# Designing a minibinder against a Pseudomonas GrlR family protein

A tryptophan on a loop marks one edge of this binding site. Beside it lies a sheet whose face carries leucine, valine, isoleucine and glycine, with charged residues around the rim. The target is a GrlR family regulatory protein from Pseudomonas, and the binder is a 63-residue miniprotein. Every structure and outcome here is a computed prediction, and none comes from an assay.

Target sequence: MSNGIFEVRFKSNRPDSGGGLVVIKDGSVNGGDANYLYQGNVPTESGKFSGQFKVSMWKPGNTNVTGHDNYTLDATGEINYESGTISLTGTVVGDSRMRVELAGNRIISAV

Starting binder: MKDKKEQFKFKDENGNIVSPGMTLEEFEEFLEILKKNGFEEEAEMLYRLYKEYAKELEEEEKQ

Structure prediction before any mutation:
């Protein structure tokens, strides 16, 4: 089991595309940024994964990667607890033209 | 940090600078939202990170 706090960032055309913090706890992913909550699951061991992540607006703002206030991503990615890295790519459920890419690094291990 | 509108930064366990893209005010609101959604333990973990960072800055300013 690997718990930690990860900093995550969306990769986009814009240099200031934003970022956030998530807590990964027993495979559960919960966190967000100044405008959105992120919720989902990852494996508890290093490896590739697929799954859905829910993104919900909690505070209106100008940052809008997808044009949606609330959405679900169909994502595939990889988490490596030895190096403290996570990456994924996903598409918005119901709008497959919208692709996002996210990368993250562990900033604090264990709780 | 006295200005709640300023973005804050801290060093991670490897010495890299981390900027979560939030002001302190936004971070406090974010923690309350996590608690309301049933993620109180997650909010407490993130709050400890903030307290350690703020304490380090206050000690540097007193030097």
């Amino acid at each position: 089991m690997s718990n930690g706090i990860f900093e995550v960032r969306f990769k986009s055309n814009r240099p200031d595309s934003g970022g956030g913090l998530v807590v990964i706890k027993d495979g559960s992913v919960n966190g967000g940024d100044a405008n959105y909550l992120y919720q989902g699951n990852v494996p508890t061991e290093s490896g590739k994964f697929s799954g859905q992540f829910k993104v919900s607006m909690w505070k209106p703002g100008n940052t809008n990667v997808t044009g949606h206030d609330n959405y679900t991503l169909d994502a595939t990615g990889e988490i490596n607890y030895e190096s403290g890295t996570i990456s994924l790519t996903g598409t918005v459920v119901g709008d497959s033209r919208m692709r996002v890419e996210l990368a993250g690094n562990r900033i604090i291990s264990a709780v | 940090m006295k200005d709640k509108k300023e973005q804050f930064k801290f060093k991670d366990e490897n010495g890299n600078i981390v900027s979560p893209g939030m002001t302190l005010e936004e971070f406090e609101e974010f923690l309350e939202i996590l608690k309301k959604n049933g993620f109180e333990e997650e909010a407490e973990m993130l709050y400890r990170l903030y307290k350690e960072y703020a304490k380090e800055l206050e000690e540097e300013e007193k030097q």

At the start, the binder's first helix lies against the target's L37 and that tryptophan, W58. Its second helix covers target I5, L21 and V23, while two short strands and the loop between them meet target I107. Each candidate mutates the binder and is compared with the reference, the best design up to that point.

## F27W

Would F27W strengthen the binder's predicted grip on the target?

No, it stays roughly where it was, and the reference stands. In the first helix, phenylalanine only grazes target L21, whereas the larger tryptophan rests against it. Binder E42 also gains a hydrogen bond to target N30, but these additions bring no clear benefit.

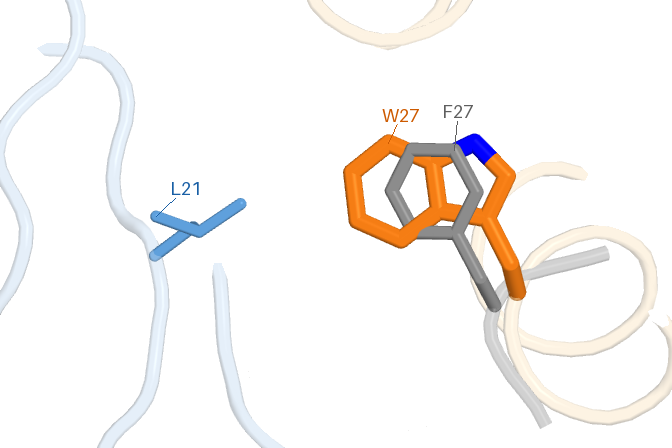
F27W beside target L21, with the old side chain in gray, the new one in orange and target residues in blue. Throughout, dashed lines are the polar contacts of just the one model drawn; a bond that most other predictions lack is treated as absent in the text.

## M45A

Does M45A improve predicted binding, or is it a liability?

It improves it, and this candidate becomes the reference. The methionine in the second helix lies against target I5 and V23, while alanine just brushes target I108 and V111. Elsewhere, binder E26, F27 and E41 gain contact with target K59, L21 and V111, respectively. Removing bulk may let the whole binder settle more comfortably.

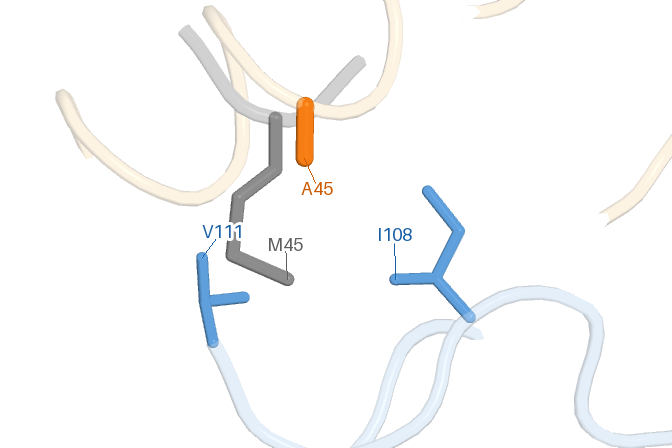
M45A near target I108 and V111, with the old binder laid onto the new pose.

## G21D/K51E

In the computational model, does G21D/K51E tighten or loosen the complex?

It tightens the complex, and both mutations are carried forward. The loop glycine hardly reaches target A34, but aspartate forms a salt bridge with target R9 and a hydrogen bond to the backbone of target G19. Position 51, in the second helix, has no lasting contact as either residue. The new charge pairing is a plausible cause, although neither mutation is tried alone.

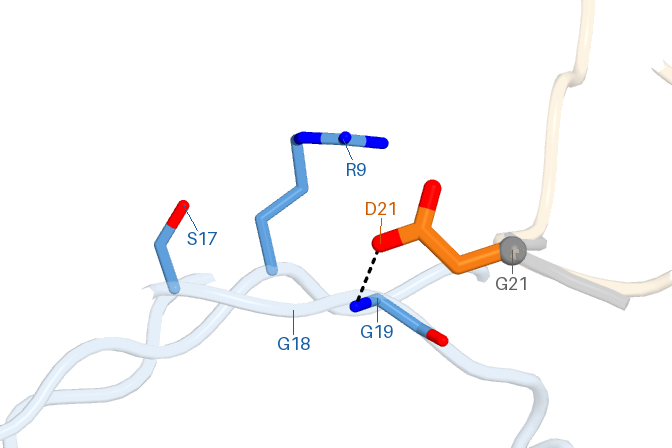
G21D with target R9, S17, G18 and G19.

## E13V/E42Y

What happens to predicted binding with E13V/E42Y?

It falls sharply, and the reference is kept. In the reference, the binder's loop residue E13 pairs backbone to backbone with target I107 and hydrogen-bonds to target S109. Binder E42, in the second helix, lies across target I5, V23 and V111 and forms a salt bridge with target K25. Valine cannot hydrogen-bond through its side chain, and tyrosine is bulky and uncharged. The model cannot place this candidate reliably, so its contacts are unknown and the blame cannot be divided.

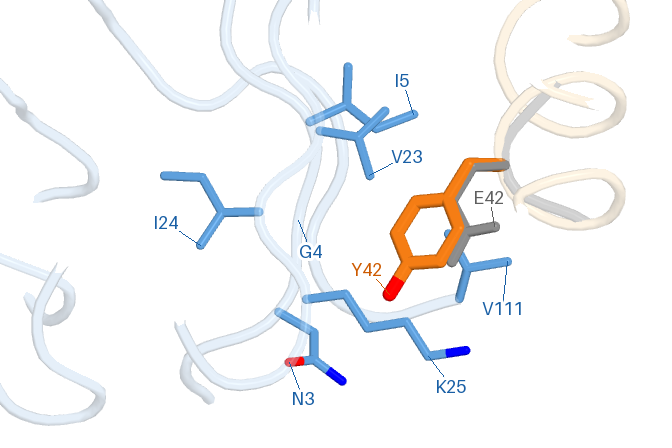
E42Y among target residues including I5, V23, K25 and V111.

## N37Q

Would N37Q give a stronger modelled grip?

Yes, and the mutation joins the reference. The asparagine in the first helix makes no consistent contact, while glutamine, one carbon longer, lightly touches target N30, L37 and Q39. Binder D21 also gains a backbone hydrogen bond with target G19. The extra reach of a polar side chain may suit this partly polar patch.

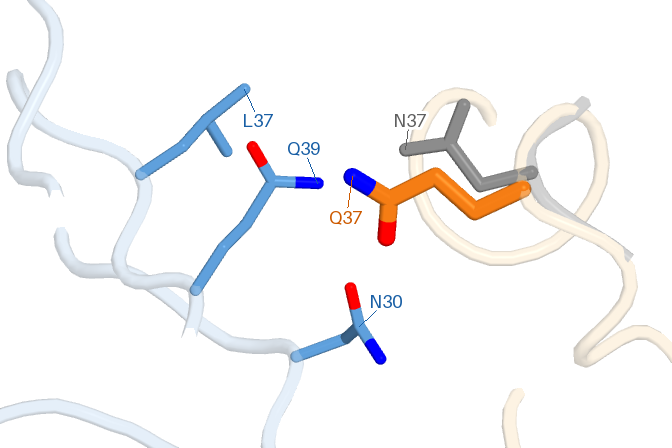
N37Q near target N30, L37 and Q39.

## E42M

Is E42M an improvement in predicted binding or a liability?

It is a serious liability and is dropped. Methionine keeps the glutamate's contacts with target I5 and V23, but loses target V111 and the salt bridge to target K25. The binder's S19 and D21 also lose backbone hydrogen bonds to target E7 and G19. A purely hydrophobic side chain seems insufficient where a lysine borders the nonpolar patch.

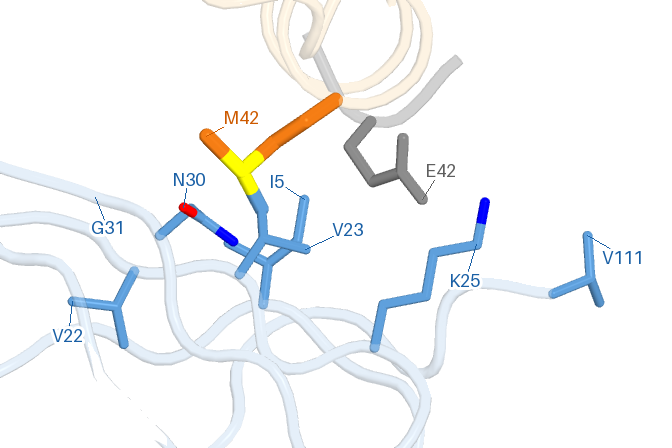
E42M among target residues including I5, V23, K25 and V111.

## N14K

Does N14K tighten or loosen the modelled complex?

Neither, so the reference stays. This binder loop position makes no sustained contact as asparagine or lysine, and the added positive charge apparently finds no partner.

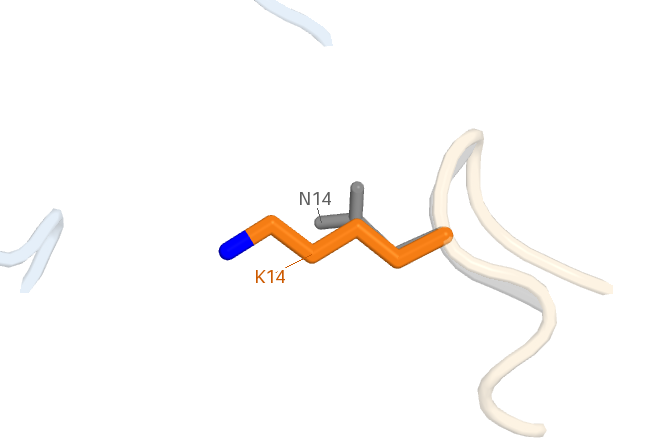
N14K, with no target residue close enough to be drawn.

## F8V

How does predicted binding respond to F8V?

It increases, and V8 is carried forward. Neither phenylalanine nor valine holds a contact with the target from this loop. Binder F30 gains contact with target W58, while binder F27 loses target L21 and binder D21 loses its backbone pairing with target G19. The effect may be indirect, as these contacts do not readily explain it.

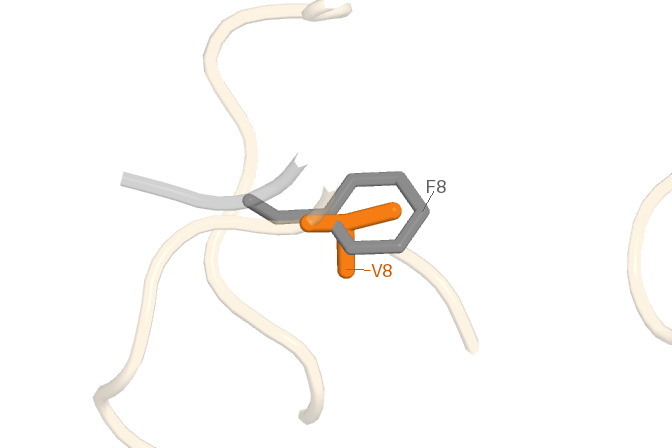
F8V, with no target residue near enough to be shown.

## M22T/A45M

Would M22T/A45M strengthen the computed grip?

No, it weakens it, and both mutations are discarded. Binder M22 spans target D33 and A34 from a loop, whereas the shorter threonine reaches only A34. Alanine at position 45 brushes target I108 and V111, and the restored methionine brushes only I108. Binder P20, F30 and E41 lose contacts too, though binder F10 gains target L21. The result fits the earlier preference for a small residue at 45, but M22T may contribute.

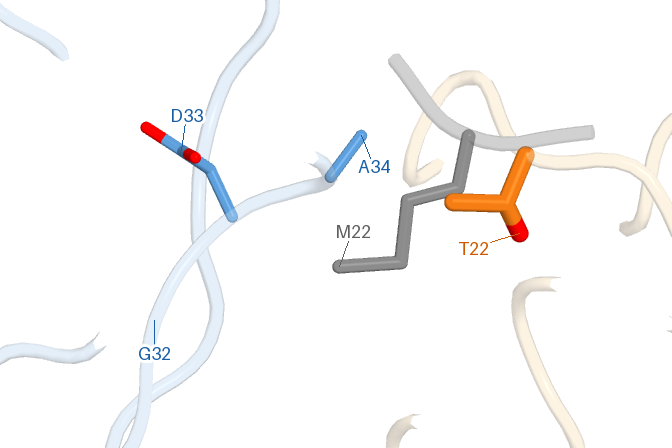
M22T beside target G32, D33 and A34.

## E42D

Does E42D help predicted binding, or is it a liability?

It is a liability, so glutamate stays. Aspartate preserves the salt bridge with target K25 and the contacts with target I5 and V23, but no longer reaches target V111. Binder E13 also loses a hydrogen bond to target S109. The setback is smaller than with methionine, suggesting that both charge and length matter here.

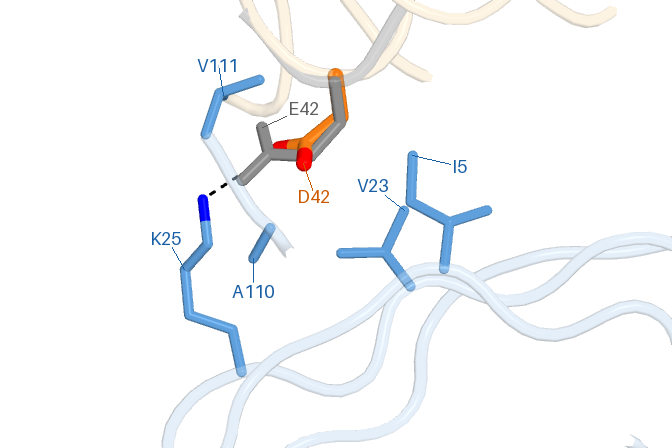
E42D with target I5, V23, K25, A110 and V111.

## E6S/N14K

In the model, does E6S/N14K tighten or loosen the complex?

It loosens the complex, and the reference is unchanged. Loop position 6 has no stable contact before or after. Binder N14 now skims target R106, and lysine skims target S83 instead, while binder F10 gains target L21. These contacts explain little. N14K alone was neutral, but in an earlier reference, so E6S cannot be singled out.

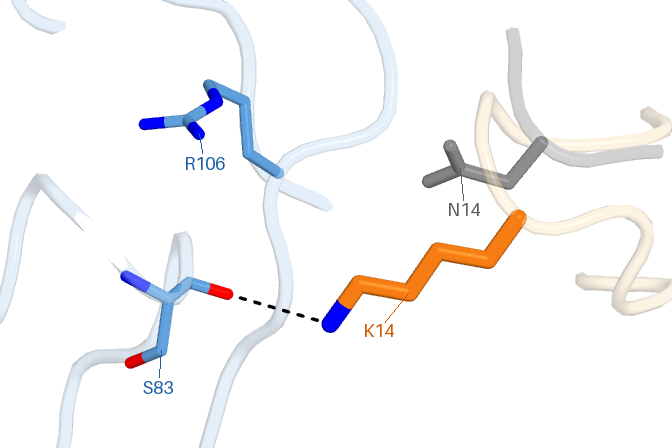
N14K near target S83 and R106.

## K2F

What does K2F do to predicted binding?

Binding stays put in the model, and the mutation is not kept. Neither lysine nor phenylalanine engages the target from this spot near the binder's N-terminus. Binder E41 loses contact with target V111 at no evident cost.

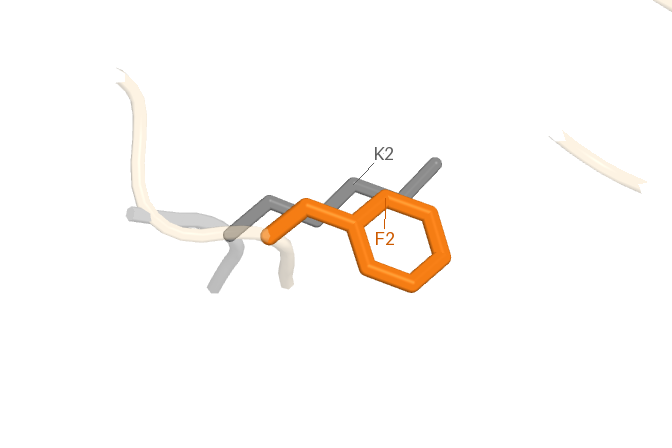
K2F, with no target residue close enough to appear.

## V18I

Would V18I strengthen the predicted grip?

No, it remains about the same, as valine and isoleucine appear interchangeable here, and V18 stays. From the binder's second strand, both lie against target E7 and I107, so the extra carbon finds no new partner. Binder F10 gains target L21, while binder E41 loses target V111.

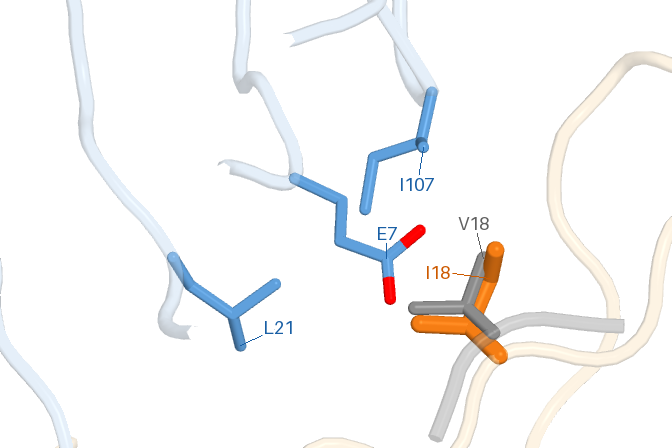
V18I with target E7, L21 and I107.

## S19E

Does S19E improve modelled binding, or is it a liability?

It is neutral, and the reference holds. The loop serine makes glancing contact with target E7 and R9. Glutamate hydrogen-bonds to R9 through its backbone but forms no salt bridge, so its charge seems to go unused.

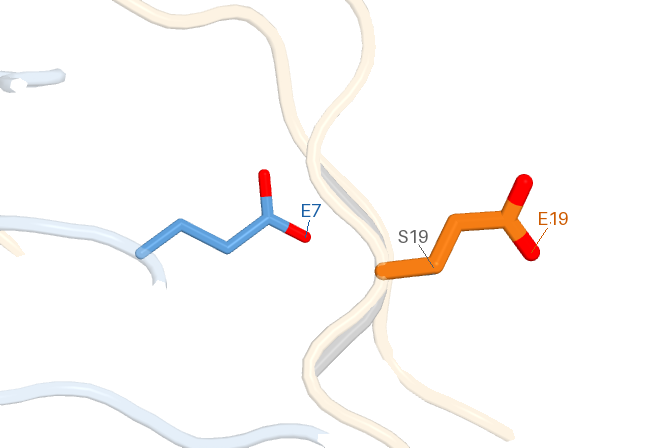
S19E beside target E7.

## F30D

Does F30D tighten or loosen the computed complex?

It loosens it greatly and is rejected. From the first helix, phenylalanine covers target G31 and G32 and meets target L21, L37 and W58. Glycines have no side chain, leaving room for a ring to lie flat. Aspartate only grazes target G32, D33, A34 and W58, and probably pays for bringing a negative charge onto a nonpolar surface beside D33. Binder P20 and M22 also lose contacts, and a new salt bridge from binder E13 to target R106 does not make up the difference.

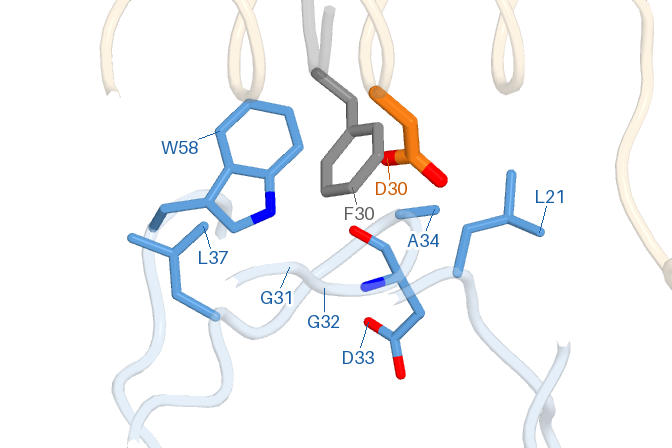
F30D with target L21, G31, G32, D33, A34, L37 and W58.

## I33F

What happens to predicted binding when I33F is introduced?

It decreases, so isoleucine stays. Binder I33, in the first helix, nestles against target L37 and W58. Phenylalanine keeps L37 but trades W58 for the polar target residues N30 and Q39. Binder F30 loses target L37 as well, which suggests that the larger ring disturbs the fit of its neighbour.

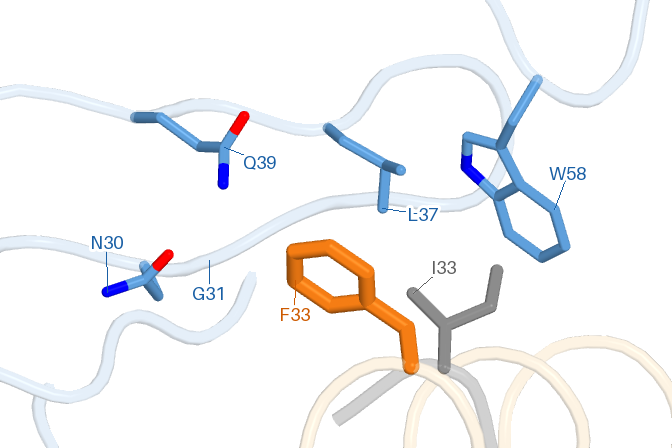
I33F with target N30, G31, L37, Q39 and W58.

## E26V/F30Q

Would E26V/F30Q strengthen the modelled grip?

No, it stays roughly level, and the reference is retained. In the first helix, binder E26 touches target K59, while valine adds target A34 and W58. Glutamine at 30 gives up target L21, G31 and L37, keeps G32 and W58, and hydrogen-bonds to the backbone of target D33. A ring is therefore not indispensable in the model. Glutamine may be tolerated because it is uncharged, or valine may offset a loss, and the pair cannot tell us which.

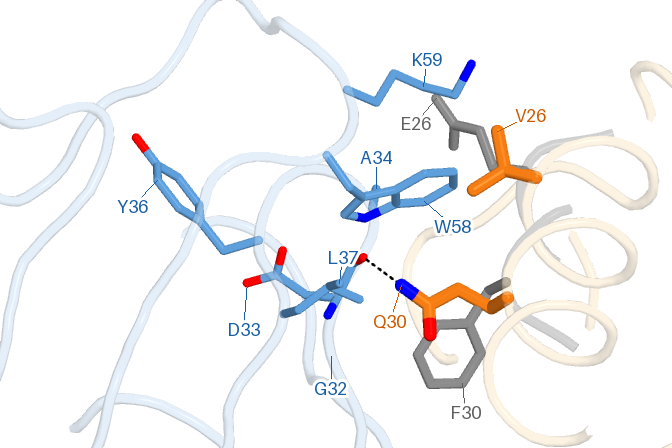
E26V/F30Q among target residues including G32, D33, A34, W58 and K59.

## What does this target want from a binder?

The best design carries F8V/G21D/N37Q/M45A/K51E. Its predicted binding is far better than that of the start, and its interface is modelled with confidence.

Final binder: MKDKKEQVKFKDENGNIVSPDMTLEEFEEFLEILKKQGFEEEAEALYRLYEEYAKELEEEEKQ

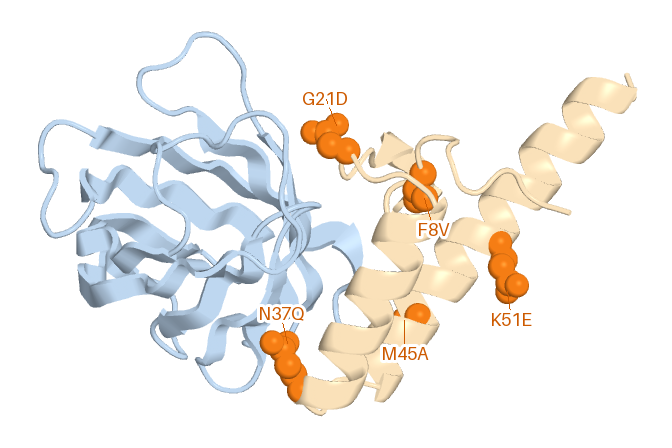
The whole final complex, with the target in pale blue, the binder in pale orange and side chains that differ from the start as orange spheres.

The predictions favor a hydrophobic centre that fits without crowding. Binder F30 covers the target's glycine patch, I33 meets target L37 and W58, and L46 and L49 reach target I108. Position 45 does better as alanine than as methionine.

Around that centre, they favor polar side chains of suitable length. Glutamate at binder position 42 both pairs with target K25 and reaches V111, and glutamine does better than asparagine at 37. Binder E13 hydrogen-bonds to target I107 and S109, and binder E29 pairs with target K59, though neither is tested alone. Binder D21 arrives in a successful pair, but its salt bridge is not among the final design's main contacts.

The predictions argue against aspartate at binder position 30, phenylalanine at 33, and shortening or neutralizing the glutamate at 42. Extra bulk at 18 or 27 brings no clear gain. Positions away from the interface can still matter, as F8V shows, so the predictions favor judging each mutation by the fit of the whole binder.